# Designing a minibinder for an archaeal glutaredoxin-domain protein

A tryptophan on a helix is the landmark of this site, with other aromatic residues, charged side chains and polar loops around it. The target is a glutaredoxin domain-containing protein from a Thermoprotei archaeon, and its partner is a helical minibinder of 94 residues. All structures and binding outcomes here are computed predictions, not laboratory measurements.

Target sequence: MVKNPEVYLFVEKNNNECLKAEELLRSLNIPFILIDVDKNGVRGWMLKDFGTMEVPLLATQNAVVIGLKNIENFVKNNIIKPL

Starting binder: SGLSPAERREQRIRENQRVIRIDAIPRLADILDADALAKVGEAAGRFIADPGRSREEAFREIEPILKASLSPGEARRAAEEMVERADKLIREMQ

Structure prediction before any mutation:
């Protein structure tokens, strides 16, 4: 059985673009897991695995999408594509 | 793309290693310090990458890291869950 891929959204508090990315995913009924980059170790982990600590960052099994505009484009192009 | 079967498998392994490390964050980042979180993610990633490693070997690598911050029962349950999540990714890859 194939299910929709896990979607992770990396965000920080008091960041308008992060709020907009979150609202976008919710408005499109895209299930996601929110990751607060202020939790212990997360920013260091992001730098190691993604090469950046920039937010918002959307990650799936096979994609890493940095920045609100790129996230908007990604979900538009992939909202109807199953894995 | 033009990836060979072996290259596609390697790419899927790297993708699953990323997923298992990310998946640990919402569960464990409030409990583990940064070093322990990284070590747990790395141990789970080694299990995903190594076809000869068993669930029991992965558990024995992960549980001690968790015991530094969790009670024995909590560490056992968290390690079992982490191994199961990694094993699910392995099964889906094959």
């Amino acid at each position: 059985m194939v299910k929709n891929p896990e979607v992770y959204l990396f965000v920080e508090k008091n960041n308008n673009e992060c709020l907009k990315a979150e609202e976008l995913l919710r408005s499109l009924n895209i299930p996601f897991i929110l990751i607060d980059v202020d939790k212990n170790g997360v920013r260091g982990w992001m730098l190691k695995d993604f090469g950046t600590m920039e937010v918002p960052l959307l990650a799936t099994q096979n994609a890493v999408v940095i920045g609100l505009k790129n996230i908007e484009n990604f979900v538009k192009n992939n909202i109807i594509k199953p894995l | 793309s033009g990836l060979s079967p072996a290259e596609r498998r390697e790419q899927r392994i790297r993708e699953n290693q990323r997923v298992i490390r990310i998946d640990a964050i919402p569960r464990l980042a409030d409990i583990l310090d940064a070093d322990a979180l990284a070590k747990v993610g790395e141990a789970a990633g080694r299990f995903i990458a190594d076809p000869g490693r068993s669930r029991e070997e992965a558990f024995r690598e992960i549980e001690p890291i968790l015991k530094a911050s969790l009670s024995p029962g909590e560490a056992r349950r968290a390690a079992e869950e982490m191994v199961e999540r990694a094993d699910k990714l392995i099964r889906e890859m094959q």

Each design adds mutations to the baseline, the best binder so far.

## The first two helices

What does A38S do in the binder's helix 2?

Predicted binding is improved, and this design becomes the baseline. Ala38 has no lasting contact with the target, whereas the serine hydroxyl forms a hydrogen bond with target Lys48. That bond plausibly helps, as may a new contact between binder Ala34 and target Gly41.

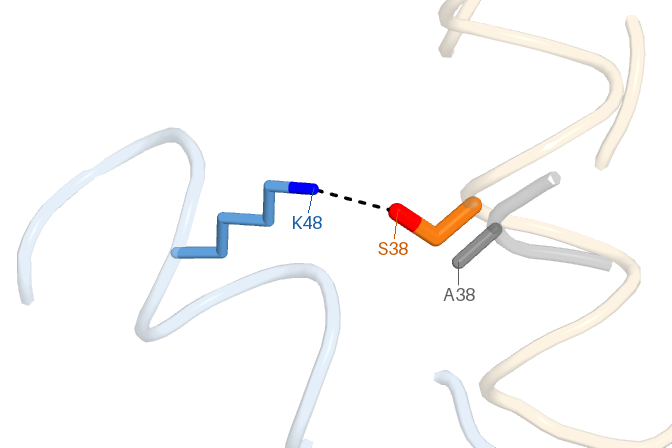
A38S beside target Lys48, with the old side chain in gray, the new one in orange and the target residue in blue. Each close-up shows one of several predicted models, with close polar atoms joined by dashes; some don't hold up in repeat predictions, and the text doesn't count them.

How does I25V in helix 1 fare?

The design is expected to be a much weaker binder. Ile25 rests against target Phe10, Ile35 and Trp45, and the valine variant cannot be placed reliably. Losing a methyl group may loosen this hydrophobic contact, at least in this baseline.

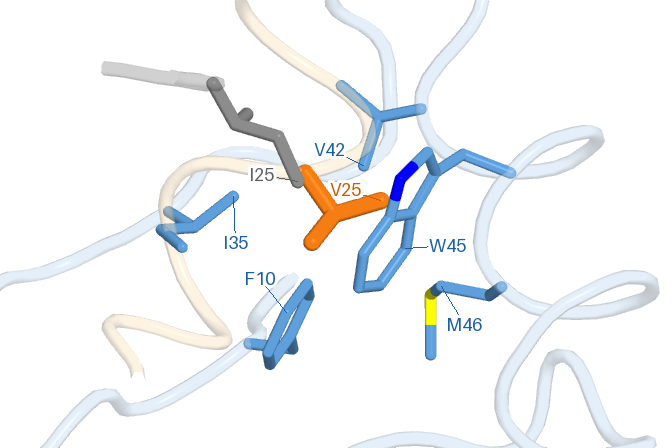
I25V overlaid on the baseline's pose, near target Phe10, Ile35, Val42 and Trp45.

What about E15Q, earlier in the same helix?

Predicted binding is reduced. Glu15 lies against target Gln61 and Asn62; glutamine keeps the first contact and hydrogen-bonds to Asn62. However, binder Arg18 loses its hydrogen bond to the target's Gln61 backbone and its contact with target Val64, which may outweigh the gain.

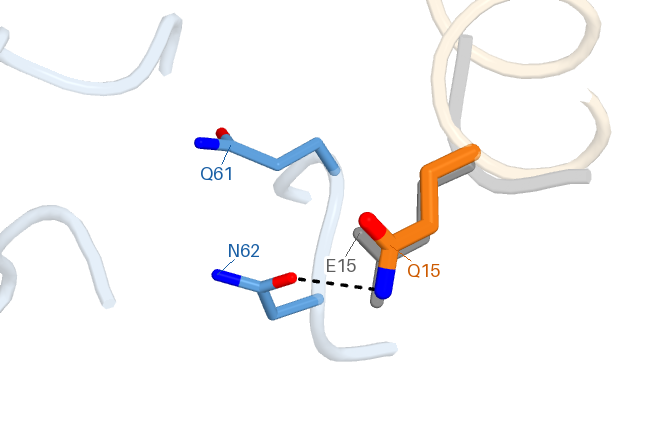
E15Q with target Gln61 and Asn62.

What happens when helix 1 takes E15R, V19L, R21Q and I25L together?

The design is predicted to bind far more weakly, with no dependable placement. In the baseline, Glu15 and Val19 meet target Gln61, Arg21 forms a salt bridge with target Asp49, and Ile25 sits on the hydrophobic patch. Glutamine cannot keep that bridge, but no single mutation can be blamed.

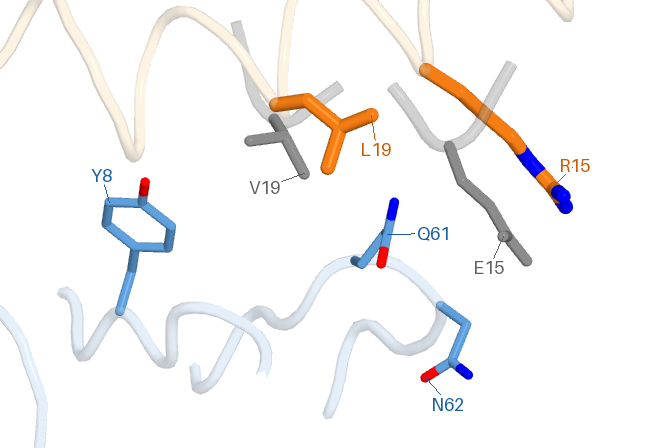
E15R and V19L overlaid on the baseline's pose, near target Tyr8, Gln61 and Asn62.

Does D23E, which lengthens an acid in helix 1, make a difference?

It reduces predicted binding. Either acid only grazes target Tyr8, so the local contacts do not explain the result. Farther away, binder Ala34 loses touch with target Gly41.

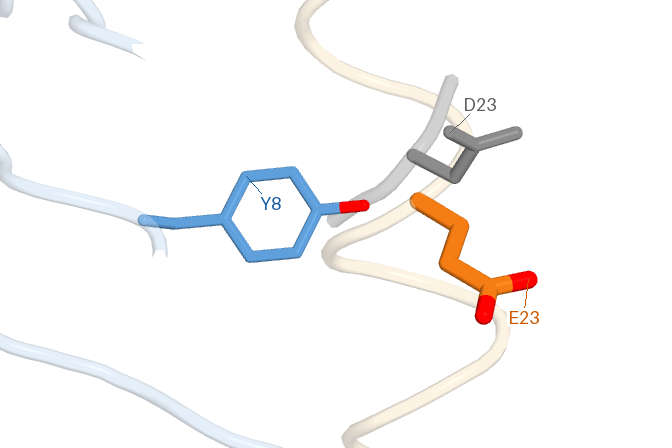
D23E beside target Tyr8.

## The loops and the rim of the site

What comes of R21K in helix 1, L32F and D33N in the following loop, and K88R in helix 4?

Predicted binding falls sharply, and the bound arrangement is uncertain. The mutations affect Arg21, which pairs with target Asp49, and Leu32, which has a backbone hydrogen bond with target Asn40. Binder Asp33 makes little contact and Lys88 none that lasts. A shorter basic side chain or a bulkier loop could be responsible.

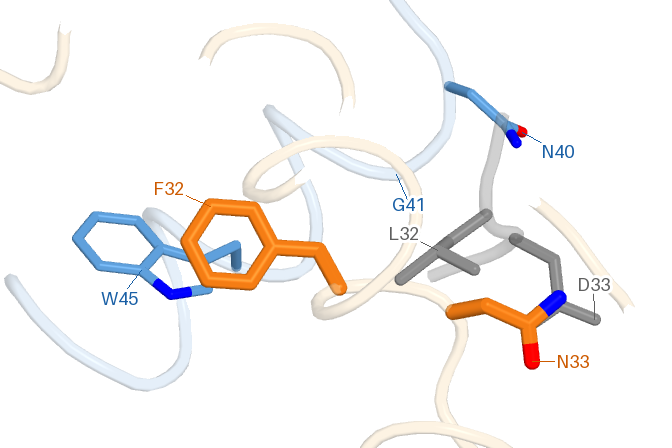
L32F and D33N overlaid on the baseline's pose, near target Asn40, Gly41 and Trp45.

And E15R and N16Q in helix 1, with G45A in helix 2 and P72D in helix 4?

A much weaker binder is expected, and no reliable complex emerges. Binder Glu15 and Asn16 both meet target Gln61, the latter through a hydrogen bond, and longer side chains may fit poorly there. Binder Gly45 and Pro72 lack stable target contacts, though replacing them could alter the fold.

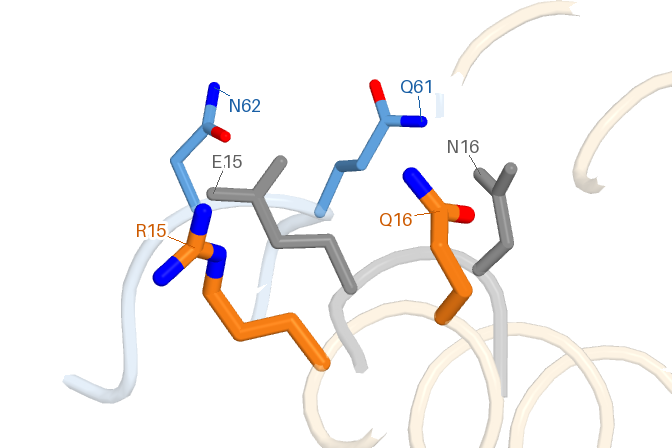
E15R and N16Q with target Gln61 and Asn62.

What does the charge reversal E92R do in helix 4?

Predicted binding is greatly reduced. Glu92 has no regular partner, but arginine brings a positive charge near target Lys3, suggesting repulsion. Binder Glu15 also loses contact with target Gln61, and binder Ala34 with target Gly41.

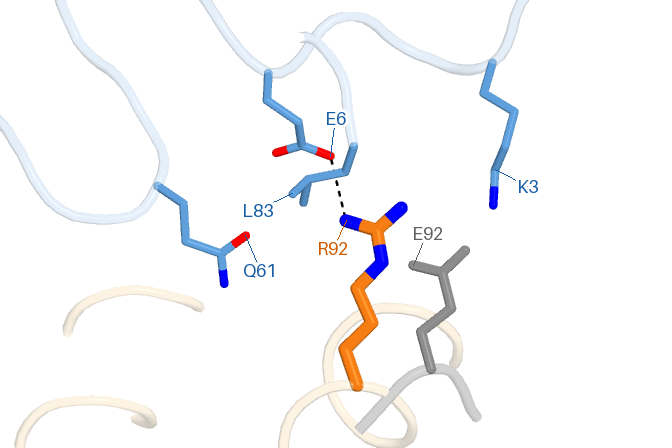
E92R with target Lys3, Glu6, Gln61 and Leu83.

How do E15A and I25F in helix 1 combine with the loop mutations D30E and S71P?

The design is predicted to bind much more weakly, and its position on the target is unresolved. Alanine trims the side chain that meets target Gln61 and Asn62, phenylalanine may crowd the patch around target Trp45, and glutamate may shift the salt bridge to target Lys39. Binder Ser71 has no persistent contact. These effects cannot be separated.

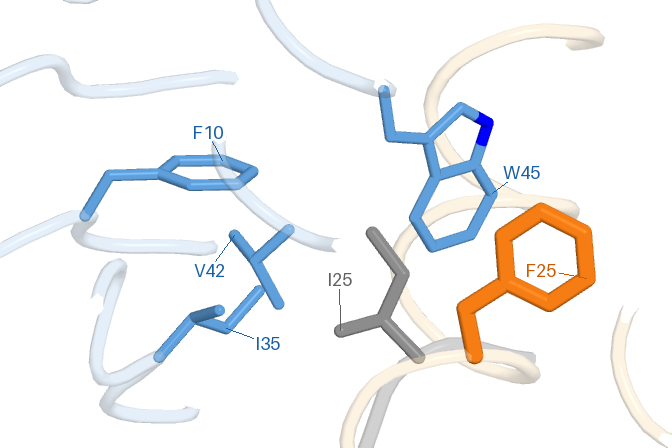
I25F with target Phe10, Ile35, Val42 and Trp45.

What follows from E42W in helix 2?

Predicted binding drops steeply, leaving no trustworthy model of the complex. Glu42 forms a salt bridge with target Lys48, which tryptophan cannot replace. The lost charge, the added bulk or both may matter.

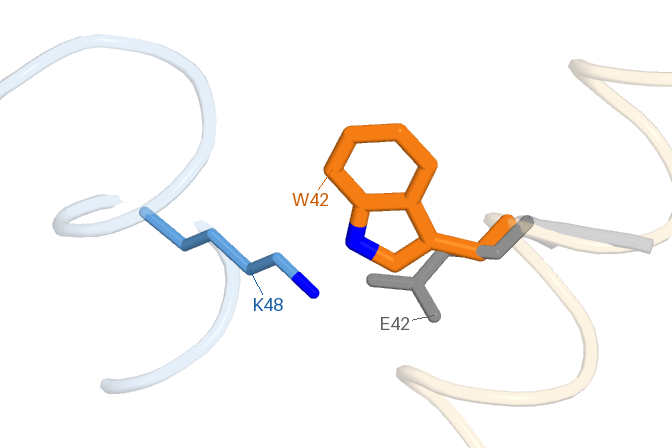
E42W overlaid on the baseline's pose, beside target Lys48.

## Helix 1 and the adjoining loop

What if E15Q, I25V and P26Y in helix 1 accompany I31P in the loop?

The design is predicted to bind far more tightly and becomes the baseline. Pro26 only brushes target Ile33 and Ile35, whereas tyrosine lies against both, its broad ring suiting their nonpolar surface. Val25 keeps target Trp45 and trades target Phe10 and Ile35 for Val42. Gln15 hydrogen-bonds to target Asn62.

Pro31 lightly touches target Asn40, where Ile31 has no stable contact. Binder Asp30 exchanges its salt bridge to target Lys39 for a hydrogen bond between its backbone and that of target Asn40, and binder Asn16 loses its bond to target Gln61. Since E15Q and I25V each reduce predicted binding alone, the gain probably depends on Tyr26, Pro31 or their interplay with the others.

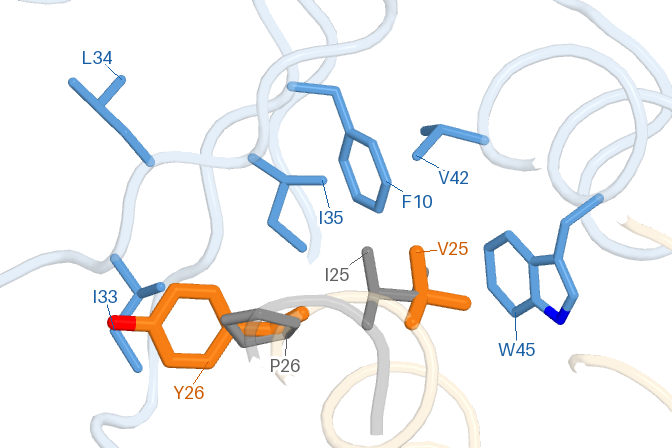
I25V and P26Y with target Phe10, Ile33, Ile35, Val42 and Trp45.

Where do R18L and R21K in helix 1, P31E in the loop and D35W in helix 2 lead?

They greatly reduce predicted binding. Two salt bridges disappear, from Arg21 to target Asp49 and from Asp35 to target Lys48. Position 18 moves from target Gln61 to Phe50. Glu31 remains peripheral, but binder Asp30 gives up its backbone bond and pairs with target Lys39 again. The lost polar links are a likely cause.

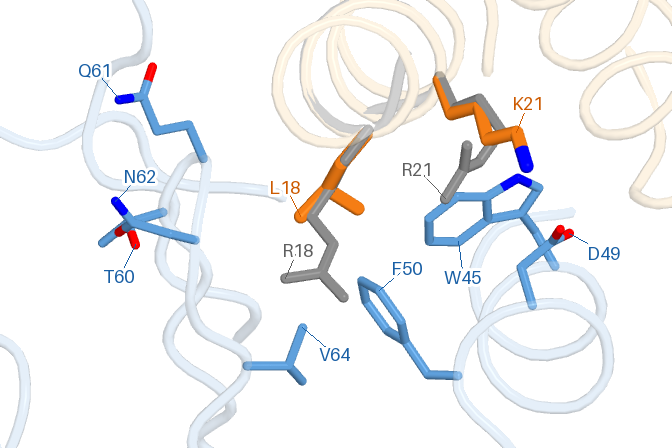
R18L and R21K with target Trp45, Asp49, Phe50 and Gln61.

What is the effect of R21M and V25L in helix 1, L37P in helix 2 and E92A in helix 4?

The design is expected to be a far weaker binder and finds no convincing placement. Methionine cannot form a salt bridge with target Asp49, and Leu25 adds bulk where valine meets target Val42 and Trp45. Proline replaces a leucine resting on target Gly41 and Trp45 and may distort the helix. Binder Glu92 hardly reaches target Lys3.

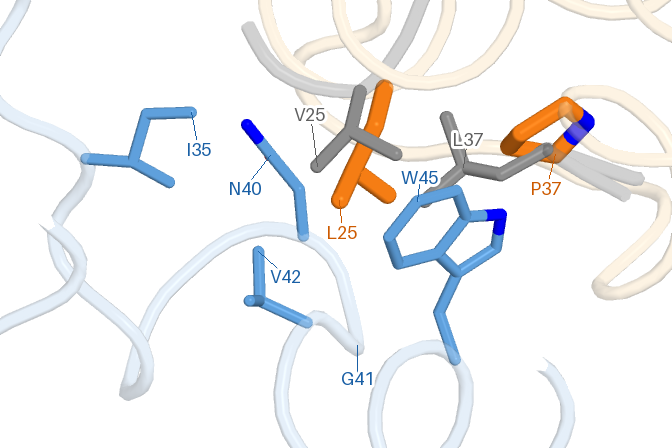
V25L and L37P with target Ile35, Gly41, Val42 and Trp45.

How does the binder respond to Q15N and I22Y in helix 1, L32S in the loop and E81Y in helix 4?

It is predicted to bind more weakly. Ile22 nestles among target Tyr8, Phe10, Trp45 and Phe50. Tyrosine loses Phe10 but reaches target Ala59 and Thr60, hydrogen-bonding to the latter's backbone. The shorter Asn15 loses the bond to target Asn62, while binder positions 32 and 81 still make little or no contact. The added contacts apparently do not offset the losses.

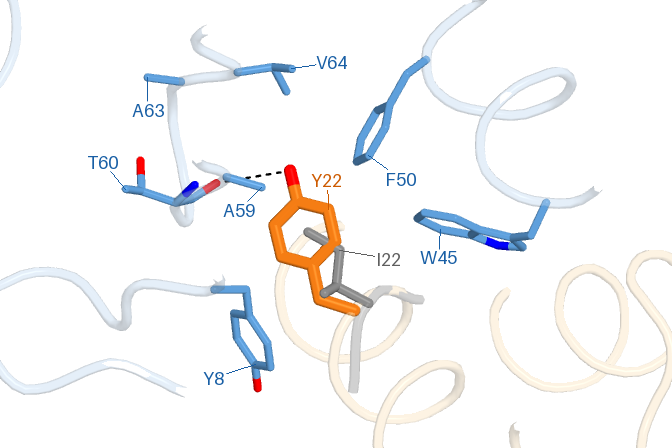
I22Y with target Tyr8, Trp45, Phe50, Ala59 and Thr60.

## The start of helix 2 and the polar flanks

What do D33T in the loop, A34W and D35K in helix 2, and E92D in helix 4 bring?

Predicted binding is reduced. Trp34 keeps alanine's contacts with target Gly41, Gly44 and Trp45 and adds Lys48, but D35K removes the salt bridge to that lysine, a plausible cost. Binder positions 33 and 92 stay marginal. A new salt bridge from binder Arg85 to target Glu6 seems insufficient to compensate.

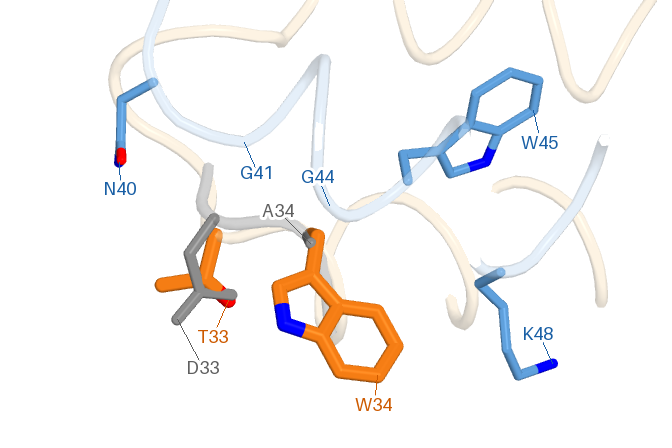
A34W and D33T with target Asn40, Gly41, Gly44, Trp45 and Lys48.

What about A34I alone in helix 2?

A weaker binder is expected. Isoleucine keeps target Gly44 and Trp45 but loses Gly41. Although hydrogen bonds appear elsewhere, binder Asp30 loses its backbone bond to target Asn40, and binder Asp35 its bridge to target Lys48. The branched side chain may push the binder off this glycine-rich surface.

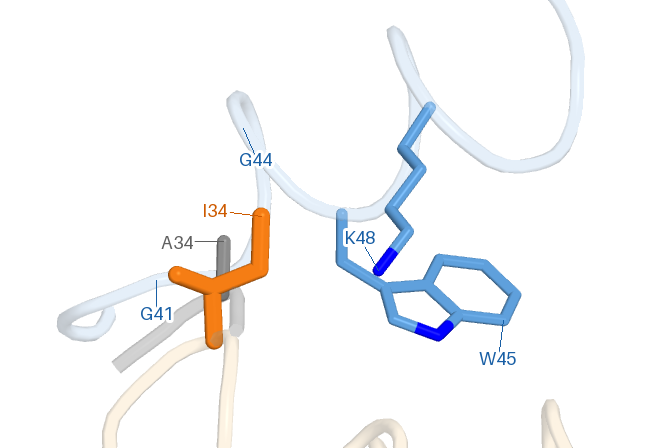
A34I with target Gly41, Gly44, Trp45 and Lys48.

What happens with R21K in helix 1 plus A29L, D30G and L32P in the loop?

Predicted binding is much reduced, with no clear bound arrangement. In the baseline, Arg21 pairs with target Asp49, Ala29 and Asp30 lean on target Lys39, and Leu32 skims target Asn40 and Gly41. Glycine and proline could reshape the loop and break its backbone bond to the target, though the cause is not isolated.

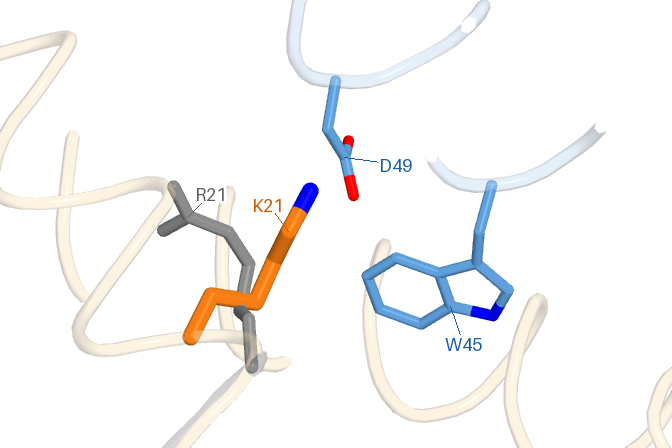
R21K with target Trp45 and Asp49.

Does R18Q in helix 1 change anything?

Predicted binding is essentially unchanged, so the baseline stays. Like arginine, glutamine contacts target Gln61, and it adds hydrogen bonds to the backbone of target Thr60 and Ala63. Binder Gln15 loses its bond to target Asn62, perhaps cancelling the benefit.

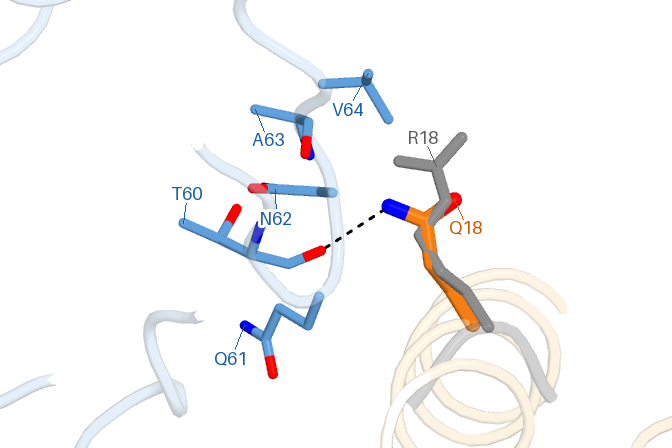
R18Q with target Thr60, Gln61, Asn62 and Ala63.

How does L37S in helix 2 fare?

The design is predicted to bind far more weakly. Leu37 covers target Gly41 and Trp45, while the small, polar serine holds no contact, pointing to lost hydrophobic packing. Binder Arg18 also leaves target Gln61, although binder Arg85 gains a bridge to target Glu6.

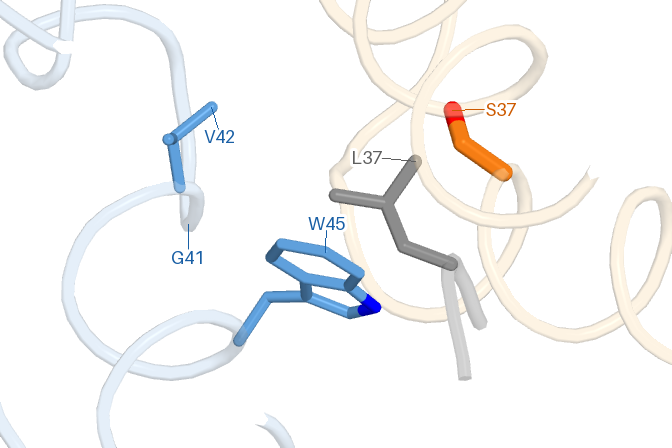
L37S with target Gly41, Val42 and Trp45.

## The whole interface

The best design carries A38S together with E15Q, I25V, P26Y and I31P. It is predicted to bind far more tightly than the starting binder, and its interface is modelled with confidence.

Final binder: SGLSPAERREQRIRQNQRVIRIDAVYRLADPLDADALSKVGEAAGRFIADPGRSREEAFREIEPILKASLSPGEARRAAEEMVERADKLIREMQ

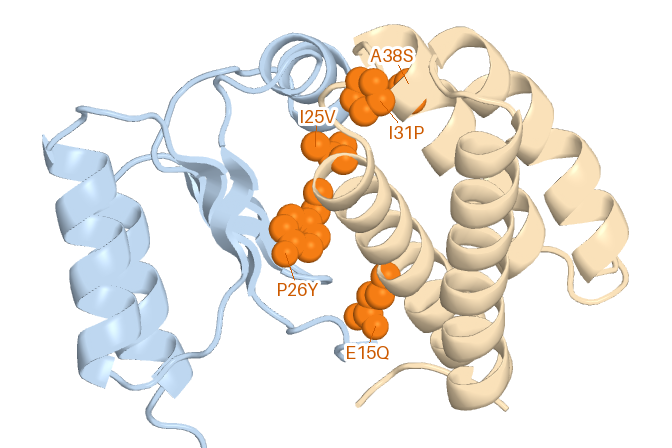
The final complex, with the target in pale blue, the binder in pale orange and side chains that differ from the start as orange spheres.

The predictions favor hydrophobic side chains around target Trp45: binder Ile22, Val25 and Leu37, with a small Ala34 against the target's glycines. Binder Tyr26 extends this surface to target Ile33 and Ile35. Val25 and Gln15 are favored only in the combination that includes Tyr26 and Pro31.

Around that core, they favor complementary polar groups: binder Arg21 opposite target Asp49, acids at binder positions 35 and 42 for target Lys48, and a loop that lets binder Asp30 bond to the backbone of target Asn40. Binder Gln15, Arg18 and Val19 meet target Gln61, with glutamine serving about equally at position 18.

They disfavor arginine near target Lys3, serine at binder position 37, and bulk at binder positions 34 and 42. Every design that replaces Arg21 or puts leucine or phenylalanine at position 25 also has much weaker predicted binding, though always alongside other mutations.